The target is an ABM domain-containing protein from bacteria.

Target sequence: MAVCTIFDMPGVSQAQYEAVCRDLNHGKLLTSLSDWPGGGILSHTSGPTPTGWRVIDVWESEEDFRRFGEMLGPLMQKHGFPNIQPQVFPVHNLVNRGVGQTR

Starting nanobody, numbered sequentially along the chain: QVQLVESGGGLVQAGGSLRLSCAASGSDISGRVAGWYRQAPGKQRELVAAIISKDNTVYADSVKGRFTLSRDNAKNTVYLQMNSLKPEDTAVYYCNVLFLFDYWGQGTQVTVSS

Backbone model:
Amino acid sequence: MAVCTIFDMPGVSQAQYEAVCRDLNHGKLLTSLSDWPGGGILSHTSGPTPTGWRVIDVWESEEDFRRFGEMLGPLMQKHGFPNIQPQVFPVHNLVNRGVGQTR
Amino acid sequence: QVQLVESGGGLVQAGGSLRLSCAASGSDISGRVAGWYRQAPGKQRELVAAIISKDNTVYADSVKGRFTLSRDNAKNTVYLQMNSLKPEDTAVYYCNVLFLFDYWGQGTQVTVSS
């Protein structure tokens, strides 16, 4: 069952977010869904909030999210993130603009 | 059930080298997140190095360039080569696999004397 996950991270900067992304992807930012190690990500949205940084992801399964969490946990610790409990809920409907709009 | 056996710690002079080993049994750890943490007395356990994915290994800034993490899949074993050791590297070193399940080895003491 697909799940949506929300990290609402007070005090986290764009630089901290990007440092984690670079550690996940051999020094490069994450710019395609195939860049996520372990697979299973369907959608990624991140950006600043008035108090910090927010990430909203959709995963094919909760297992895929947990496997990614194994990778993410050490990196968040390394880069000084606060202790964060993500919100996780089942996806009822997911609608995105399709891939392949290159004409 | 994964079982982890850590070895290779000891007493060494500053500037010396040690190689830590973590042999896993009960499950194949190929392709899984694996690494080393350390804990000095009175301090929180901190990341030293972790293999995040194939060909992607991350290091704490304090050890980068001095320590090298590697994995031998045939032996189901993870190694930490520690060079140019400093007294501040003194700690108990713990191997960890599948971080979400809190599977830790018993730890191996590394003591670096000046």

All structures and binding effects described here are computed predictions, and none of these binders was made or measured.

The variant Asn56Ser/Val58Gln/Tyr59Ile/Leu100Ser was predicted to be severely damaging. In the starting binder, Asn56 hydrogen-bonded to the backbone of the target's Asp23 and Leu24, and Val58 rested against target Asp23 and Leu75. The Tyr59 backbone bonded to target Lys78, while Leu100 touched target Gly69. The variant had no reliable binding pose, and no single substitution could be blamed.

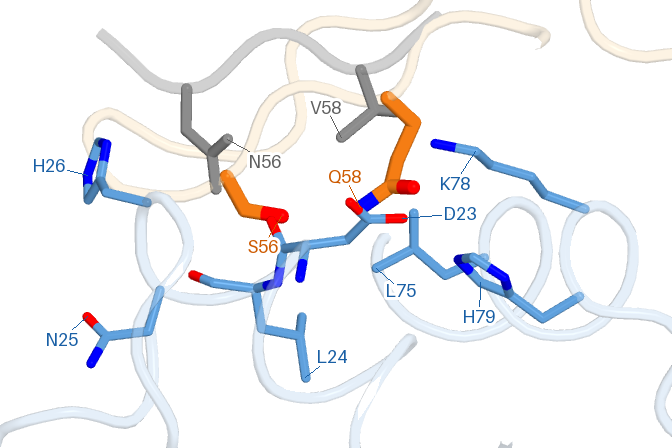
Val58Gln and Asn56Ser overlaid on the starting pose near target Asp23, Leu24 and Lys78, with old side chains gray, new ones orange and target residues blue. Here and below, any dashes link polar atoms that lie close in one sampled model; the text follows the consensus of the predictions, so the two can differ.

Val58Gln alone was predicted to be advantageous, and it became the current lead. Glutamine kept valine's packing against the target's Asp23 and Leu75, and added hydrogen bonds to target Lys78 and the Asp23 backbone. Its longer side chain ends in an amide that both donates and accepts hydrogen bonds, which probably suits this partly polar patch of CDR2's binding site.

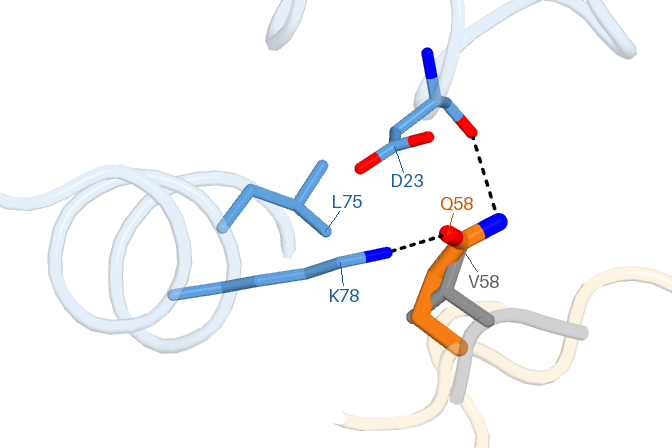
Val58Gln beside target Asp23, Leu75 and Lys78.

Leu100Asn, in CDR3, was also predicted to be advantageous and was carried forward. Neither the current lead's leucine nor the new asparagine held a stable contact with the target, so the interface does not explain the gain. A polar side chain may simply be better suited to an exposed loop position.

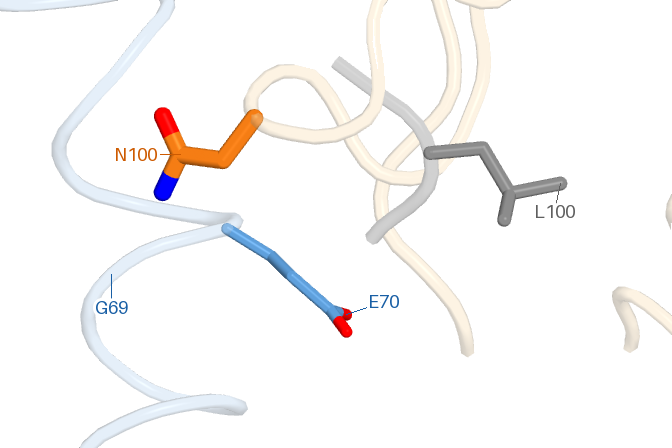
Leu100Asn near target Gly69 and Glu70, with the old binder overlaid on the new pose.

With Leu98Arg, the predicted effect was advantageous, and the substitution joined the current lead. Leucine had only packed against the target's Glu70. Arginine kept that contact, hydrogen-bonded to the Glu70 backbone and reached target Pro74, suggesting that a long side chain with a donor tip fits here. Nearby, the backbone of binder Asn100 bonded to Glu70, while binder Phe99 lost its hold on target Gly73 and Pro74. Binder Asn56 gained contact with target His26.

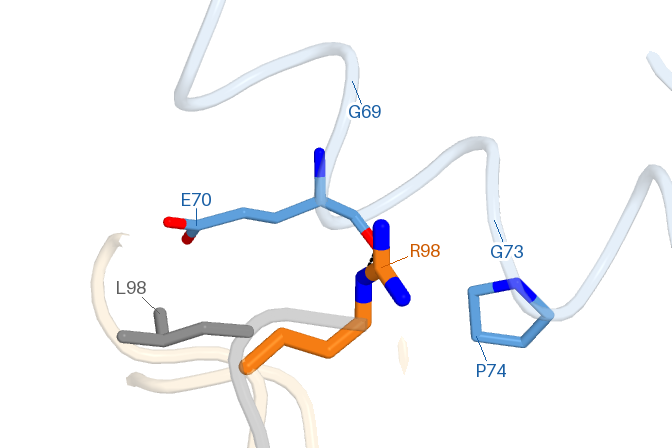
Leu98Arg with target Gly69, Glu70, Gly73 and Pro74.

Tyr59Asp was predicted to be highly damaging. Tyrosine had bonded to the target's Lys78 through its backbone, which aspartate could in principle also do, yet no dependable pose emerged. The ring may support the nanobody's own structure around that bond.

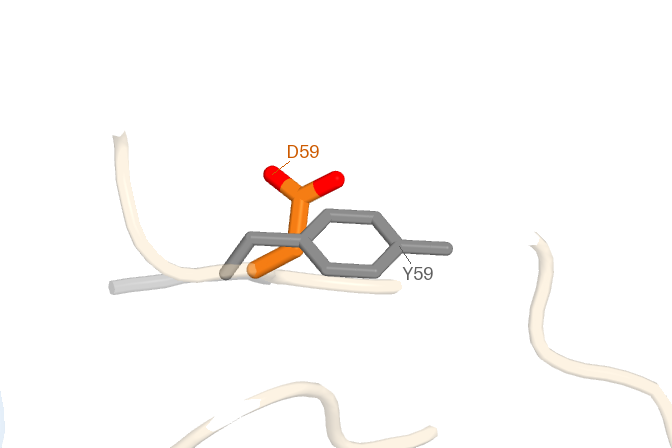
Tyr59Asp, with no target residue close enough to be drawn.

Arg32Asp/Ile52Leu/Phe99Trp/Phe101Ile was predicted to be advantageous and became the current lead. Where Phe99 had only grazed the target's Glu70, tryptophan lay across target Glu70, Gly73, Pro74 and Gln77. Glycine leaves room on a helix surface, which a broad, flat ring can plausibly fill. Leu52 kept isoleucine's contacts with target Met71, Pro74 and Leu75.

Binder Arg32 had formed a salt bridge with Glu70 but also sat near the like-charged target Arg67; aspartate had neither interaction. Position 101 made no lasting contact before or after. The binder also lost Arg98's hydrogen bond to Glu70, Val33's contact with Pro74 and Asn56's with target His26. Trp99 showed the clearest structural gain, but the benefit belongs to the combination.

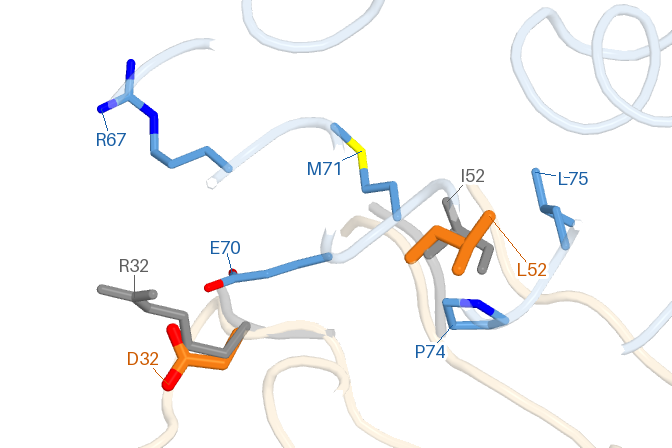
Ile52Leu and Arg32Asp with target Arg67, Glu70, Met71, Pro74 and Leu75.

The prediction for Asp55Tyr was strongly damaging. Aspartate had merely brushed the target's His26, yet the tyrosine variant could not be placed with confidence. So faint a contact hardly explains this, and aspartate may instead help shape the CDR2 turn.

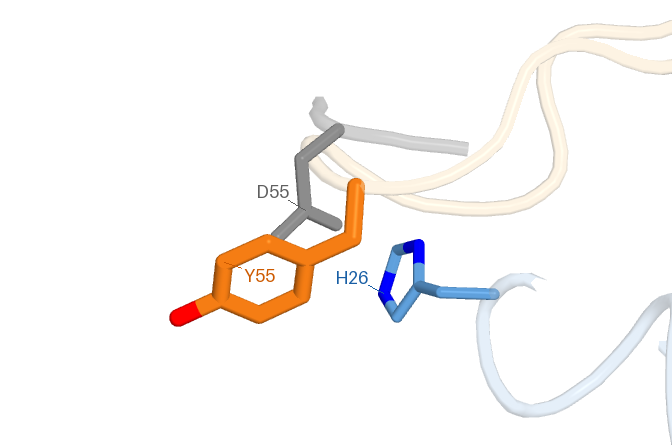
Asp55Tyr overlaid on the current lead's pose near target His26.

Val33Tyr, in CDR1, was predicted to be very damaging. Valine had nestled against the target's Glu70 and Met71, whereas tyrosine gave no reliable complex. The space against this helix is probably too tight for an aromatic ring.

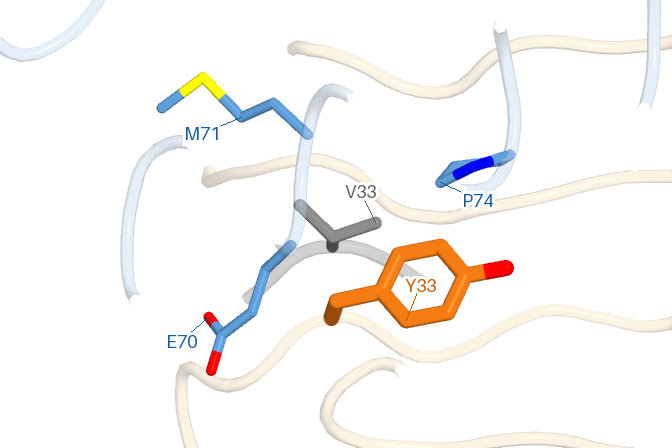
Val33Tyr with target Glu70, Met71 and Pro74.

Trp99Leu was predicted to be severely damaging. Leucine only skimmed the target's Glu70, giving up tryptophan's coverage of target Gly73, Pro74 and Gln77. Binder Arg98 picked up contact with Pro74, but binder Asp32 now lay near the like-charged Glu70. The result supports the inference that the large ring mattered to the current lead.

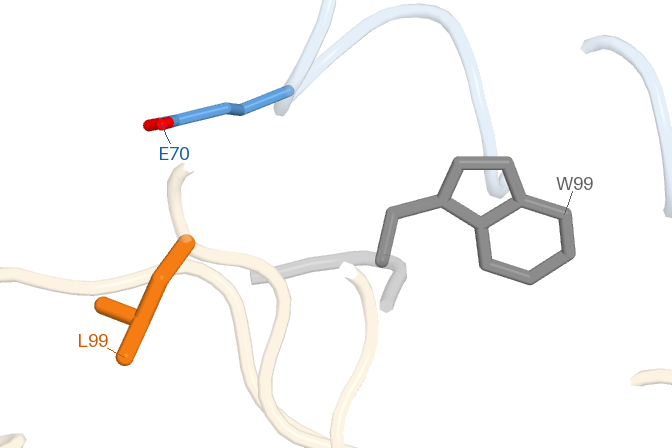
Trp99Leu near target Glu70, with the old binder overlaid on the new pose.

For Leu52Phe, the predicted outcome was heavily damaging. Phenylalanine touched the same target residues as leucine, Met71, Pro74 and Leu75, but binder Val33 lost its contact with Met71. The rigid ring may have crowded its neighbor, so hydrophobicity alone did not appear sufficient.

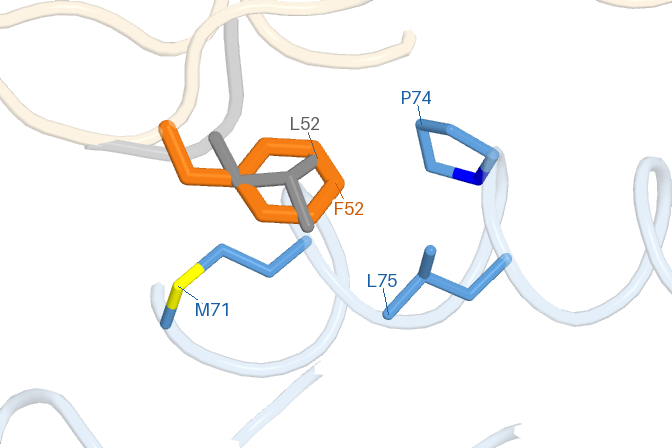
Leu52Phe against target Met71, Pro74 and Leu75.

Trp99Lys was predicted to be highly damaging. Tryptophan's packing from target Glu70 to Gln77 gave way to an uncertain pose. Lysine might have been expected to pair with the glutamate, but, like leucine, it lacks the flat surface that this site seems to favor.

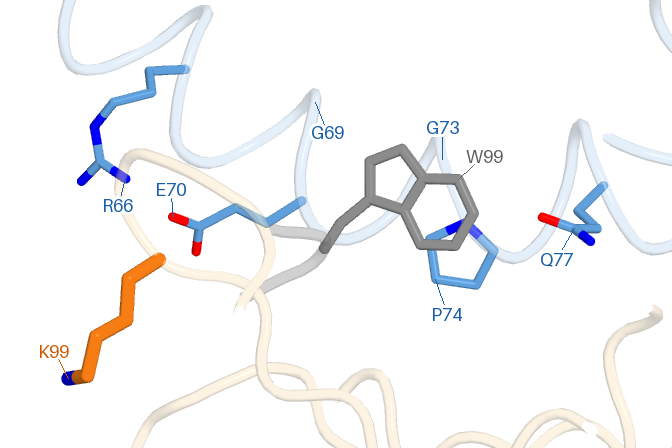
Trp99Lys overlaid on the current lead's pose near target Glu70, Gly73, Pro74 and Gln77.

Leu52Arg had a severely damaging predicted effect and yielded no trustworthy pose. Leucine had occupied the nonpolar patch formed by the target's Met71, Pro74 and Leu75, where arginine would probably be both too long and costly to strip of water.

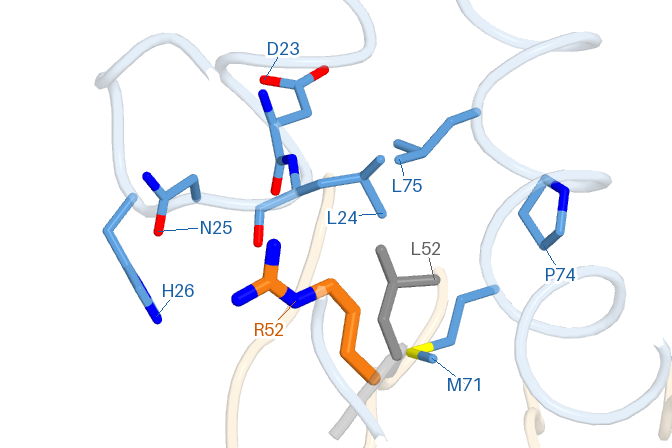
Leu52Arg overlaid on the current lead's pose near target Met71, Pro74 and Leu75.

Asn56Gln was predicted to be very damaging. Asparagine had hydrogen-bonded to the backbone of the target's Asp23, and glutamine left the binding mode unresolved. Both carry an amide, so the added length may have upset the geometry of that bond or of the loop.

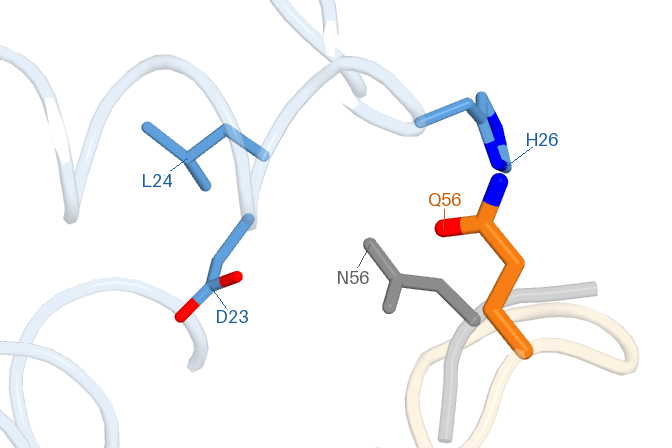
Asn56Gln overlaid on the current lead's pose near target Asp23, Leu24 and His26.

Asn56Asp, too, was predicted to be strongly damaging, with no reliable pose. Aspartate matches asparagine in size but cannot donate a hydrogen bond to the backbone carbonyl of target Asp23, and it brings a negative charge near that acidic residue. The position appears to need both a short reach and a donor.

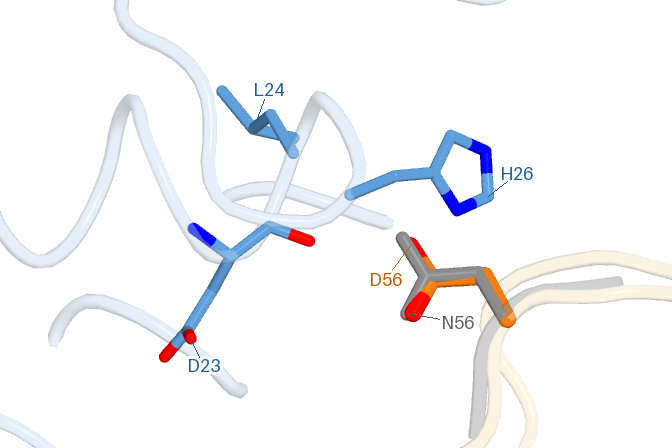
Asn56Asp overlaid on the current lead's pose near target Asp23, Leu24 and His26.

Tyr59Arg was predicted to be severely damaging. No settled complex replaced the one in which tyrosine's backbone bonded to target Lys78. Since opposite charges had now fared equally poorly here, loss of the tyrosine is a likelier cause than the sign of the charge.

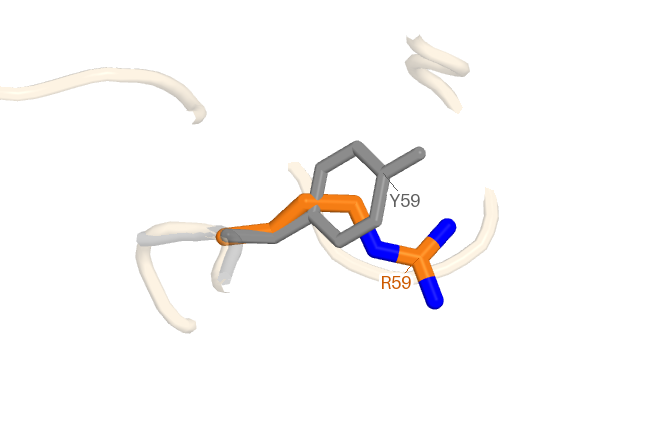
Tyr59Arg overlaid on the current lead's pose, with no target residue close enough to be drawn.

A highly damaging effect was predicted for Leu52Tyr. Leucine's fit against target Met71, Pro74 and Leu75 was replaced by an undefined pose. Together with phenylalanine and arginine, this suggested that the site has little room for anything larger than leucine.

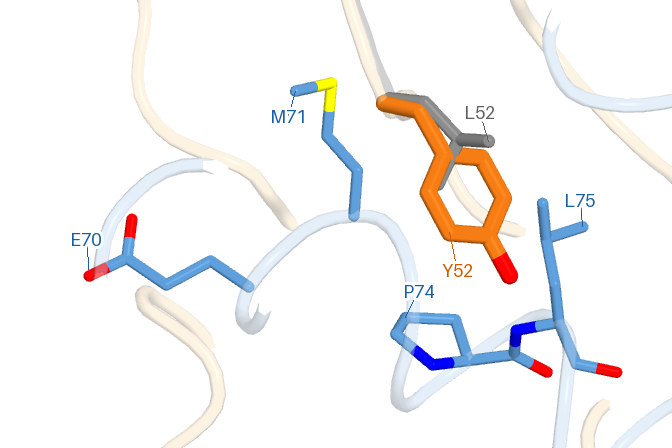
Leu52Tyr overlaid on the current lead's pose near target Glu70, Met71, Pro74 and Leu75.

Ala50Leu/Asn56Arg/Tyr59Glu/Arg98His was predicted to be very damaging and produced no credible pose. Binder Ala50 had packed against target Pro74, and Arg98 against target Glu70, while Asn56 and Tyr59 had hydrogen-bonded to target Asp23 and Lys78. Positions 56 and 59 were already known to be sensitive in these predictions, so the variant said little about Leu50 or His98 individually.

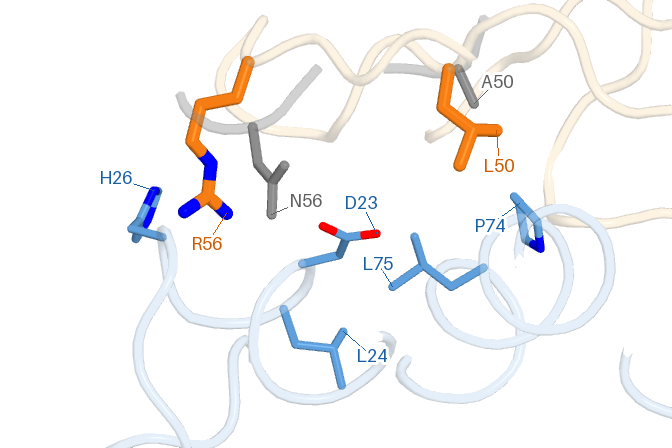
Asn56Arg and Ala50Leu overlaid on the current lead's pose near target Asp23, Leu24, Pro74 and Leu75.

Val33Ser/Leu52Ile/Gln58Val/Arg98Asn was predicted to be heavily damaging. Ser33 exchanged valine's packing on target Glu70 and Met71 for a hydrogen bond to the Glu70 backbone, and Val58 lost glutamine's bonds to target Asp23 and Lys78. Ile52 kept leucine's contacts and added target Leu24, Asn98 still touched Glu70, and binder Asn56 regained target His26. The losses at positions 33 and 58 plausibly outweighed the additions, though the effects cannot be separated.

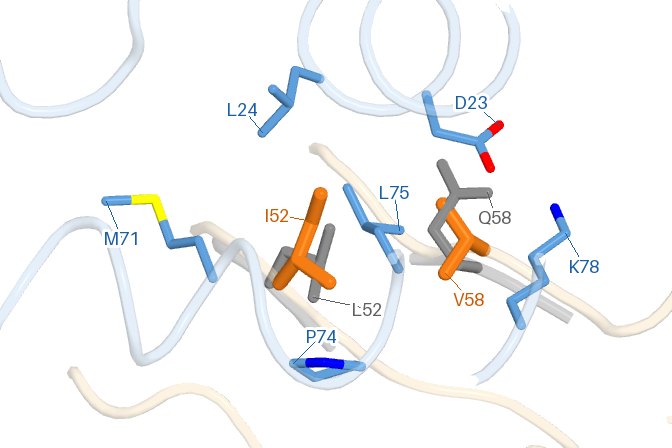
Leu52Ile and Gln58Val with target Asp23, Leu24, Met71, Pro74, Leu75 and Lys78.

Asp55Ile was predicted to be strongly damaging. As with tyrosine, no reliable pose remained, although aspartate had scarcely reached the target's His26. Contacts again offer little explanation, and a small polar residue may be needed for the loop itself.

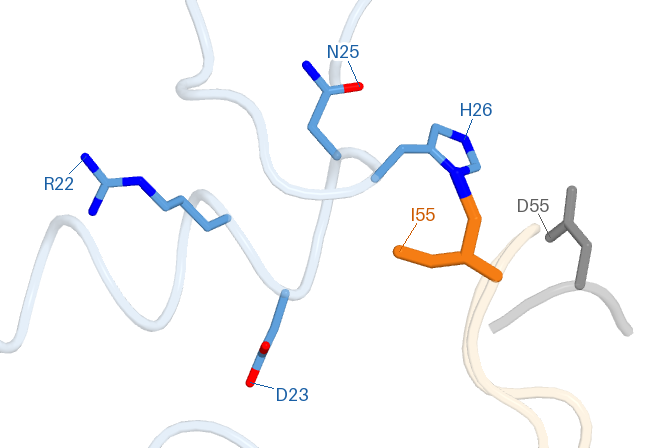
Asp55Ile near target Arg22, Asp23, Asn25 and His26.

The best design overall was therefore Arg32Asp/Ile52Leu/Val58Gln/Leu98Arg/Phe99Trp/Leu100Asn/Phe101Ile, predicted to be a large improvement on the starting nanobody, with a confidently modelled interface.

Final sequence: QVQLVESGGGLVQAGGSLRLSCAASGSDISGDVAGWYRQAPGKQRELVAAILSKDNTQYADSVKGRFTLSRDNAKNTVYLQMNSLKPEDTAVYYCNVRWNIDYWGQGTQVTVSS

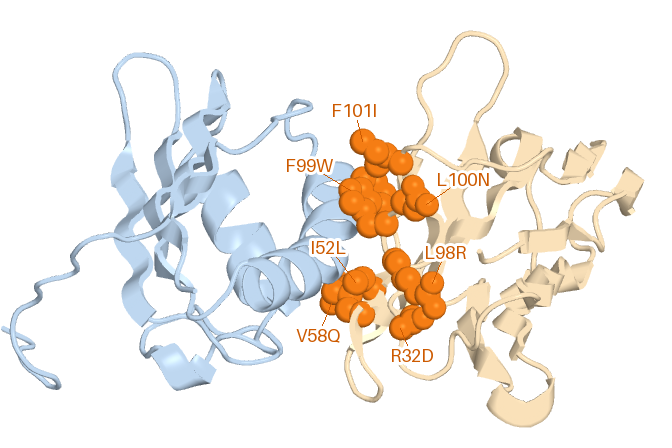
The final complex, with the target pale blue, the binder pale orange and the side chains that differ from the start shown as orange spheres.

The predictions favor a binder that covers the target's helical face from Glu70 to Lys78 and hydrogen-bonds to the neighboring Asp23. On the binder, they favor compact aliphatic side chains, Val33 and Leu52, against target Met71, with Leu52 also covering Pro74 and Leu75. Position 99 is best served by a broad tryptophan ring over target Gly73 and Pro74, next to Arg98 on target Glu70. The polar edge suits precisely sized amides: Asn56 for the target's Asp23 backbone, and Gln58 to bridge that backbone and Lys78. Binder Tyr37 and Arg45, at target Gln77, and Leu47, at target Lys78, were never varied, and Ala50, at target Pro74, was never varied alone.

The predictions argue against aromatic bulk at binder positions 33 and 52, arginine at 52, leucine or lysine at 99, and a longer or acidic residue at 56. They also favor keeping the binder's Asp55 and Tyr59, whose side chains did little at the interface but whose every tested replacement was predicted to be severely damaging.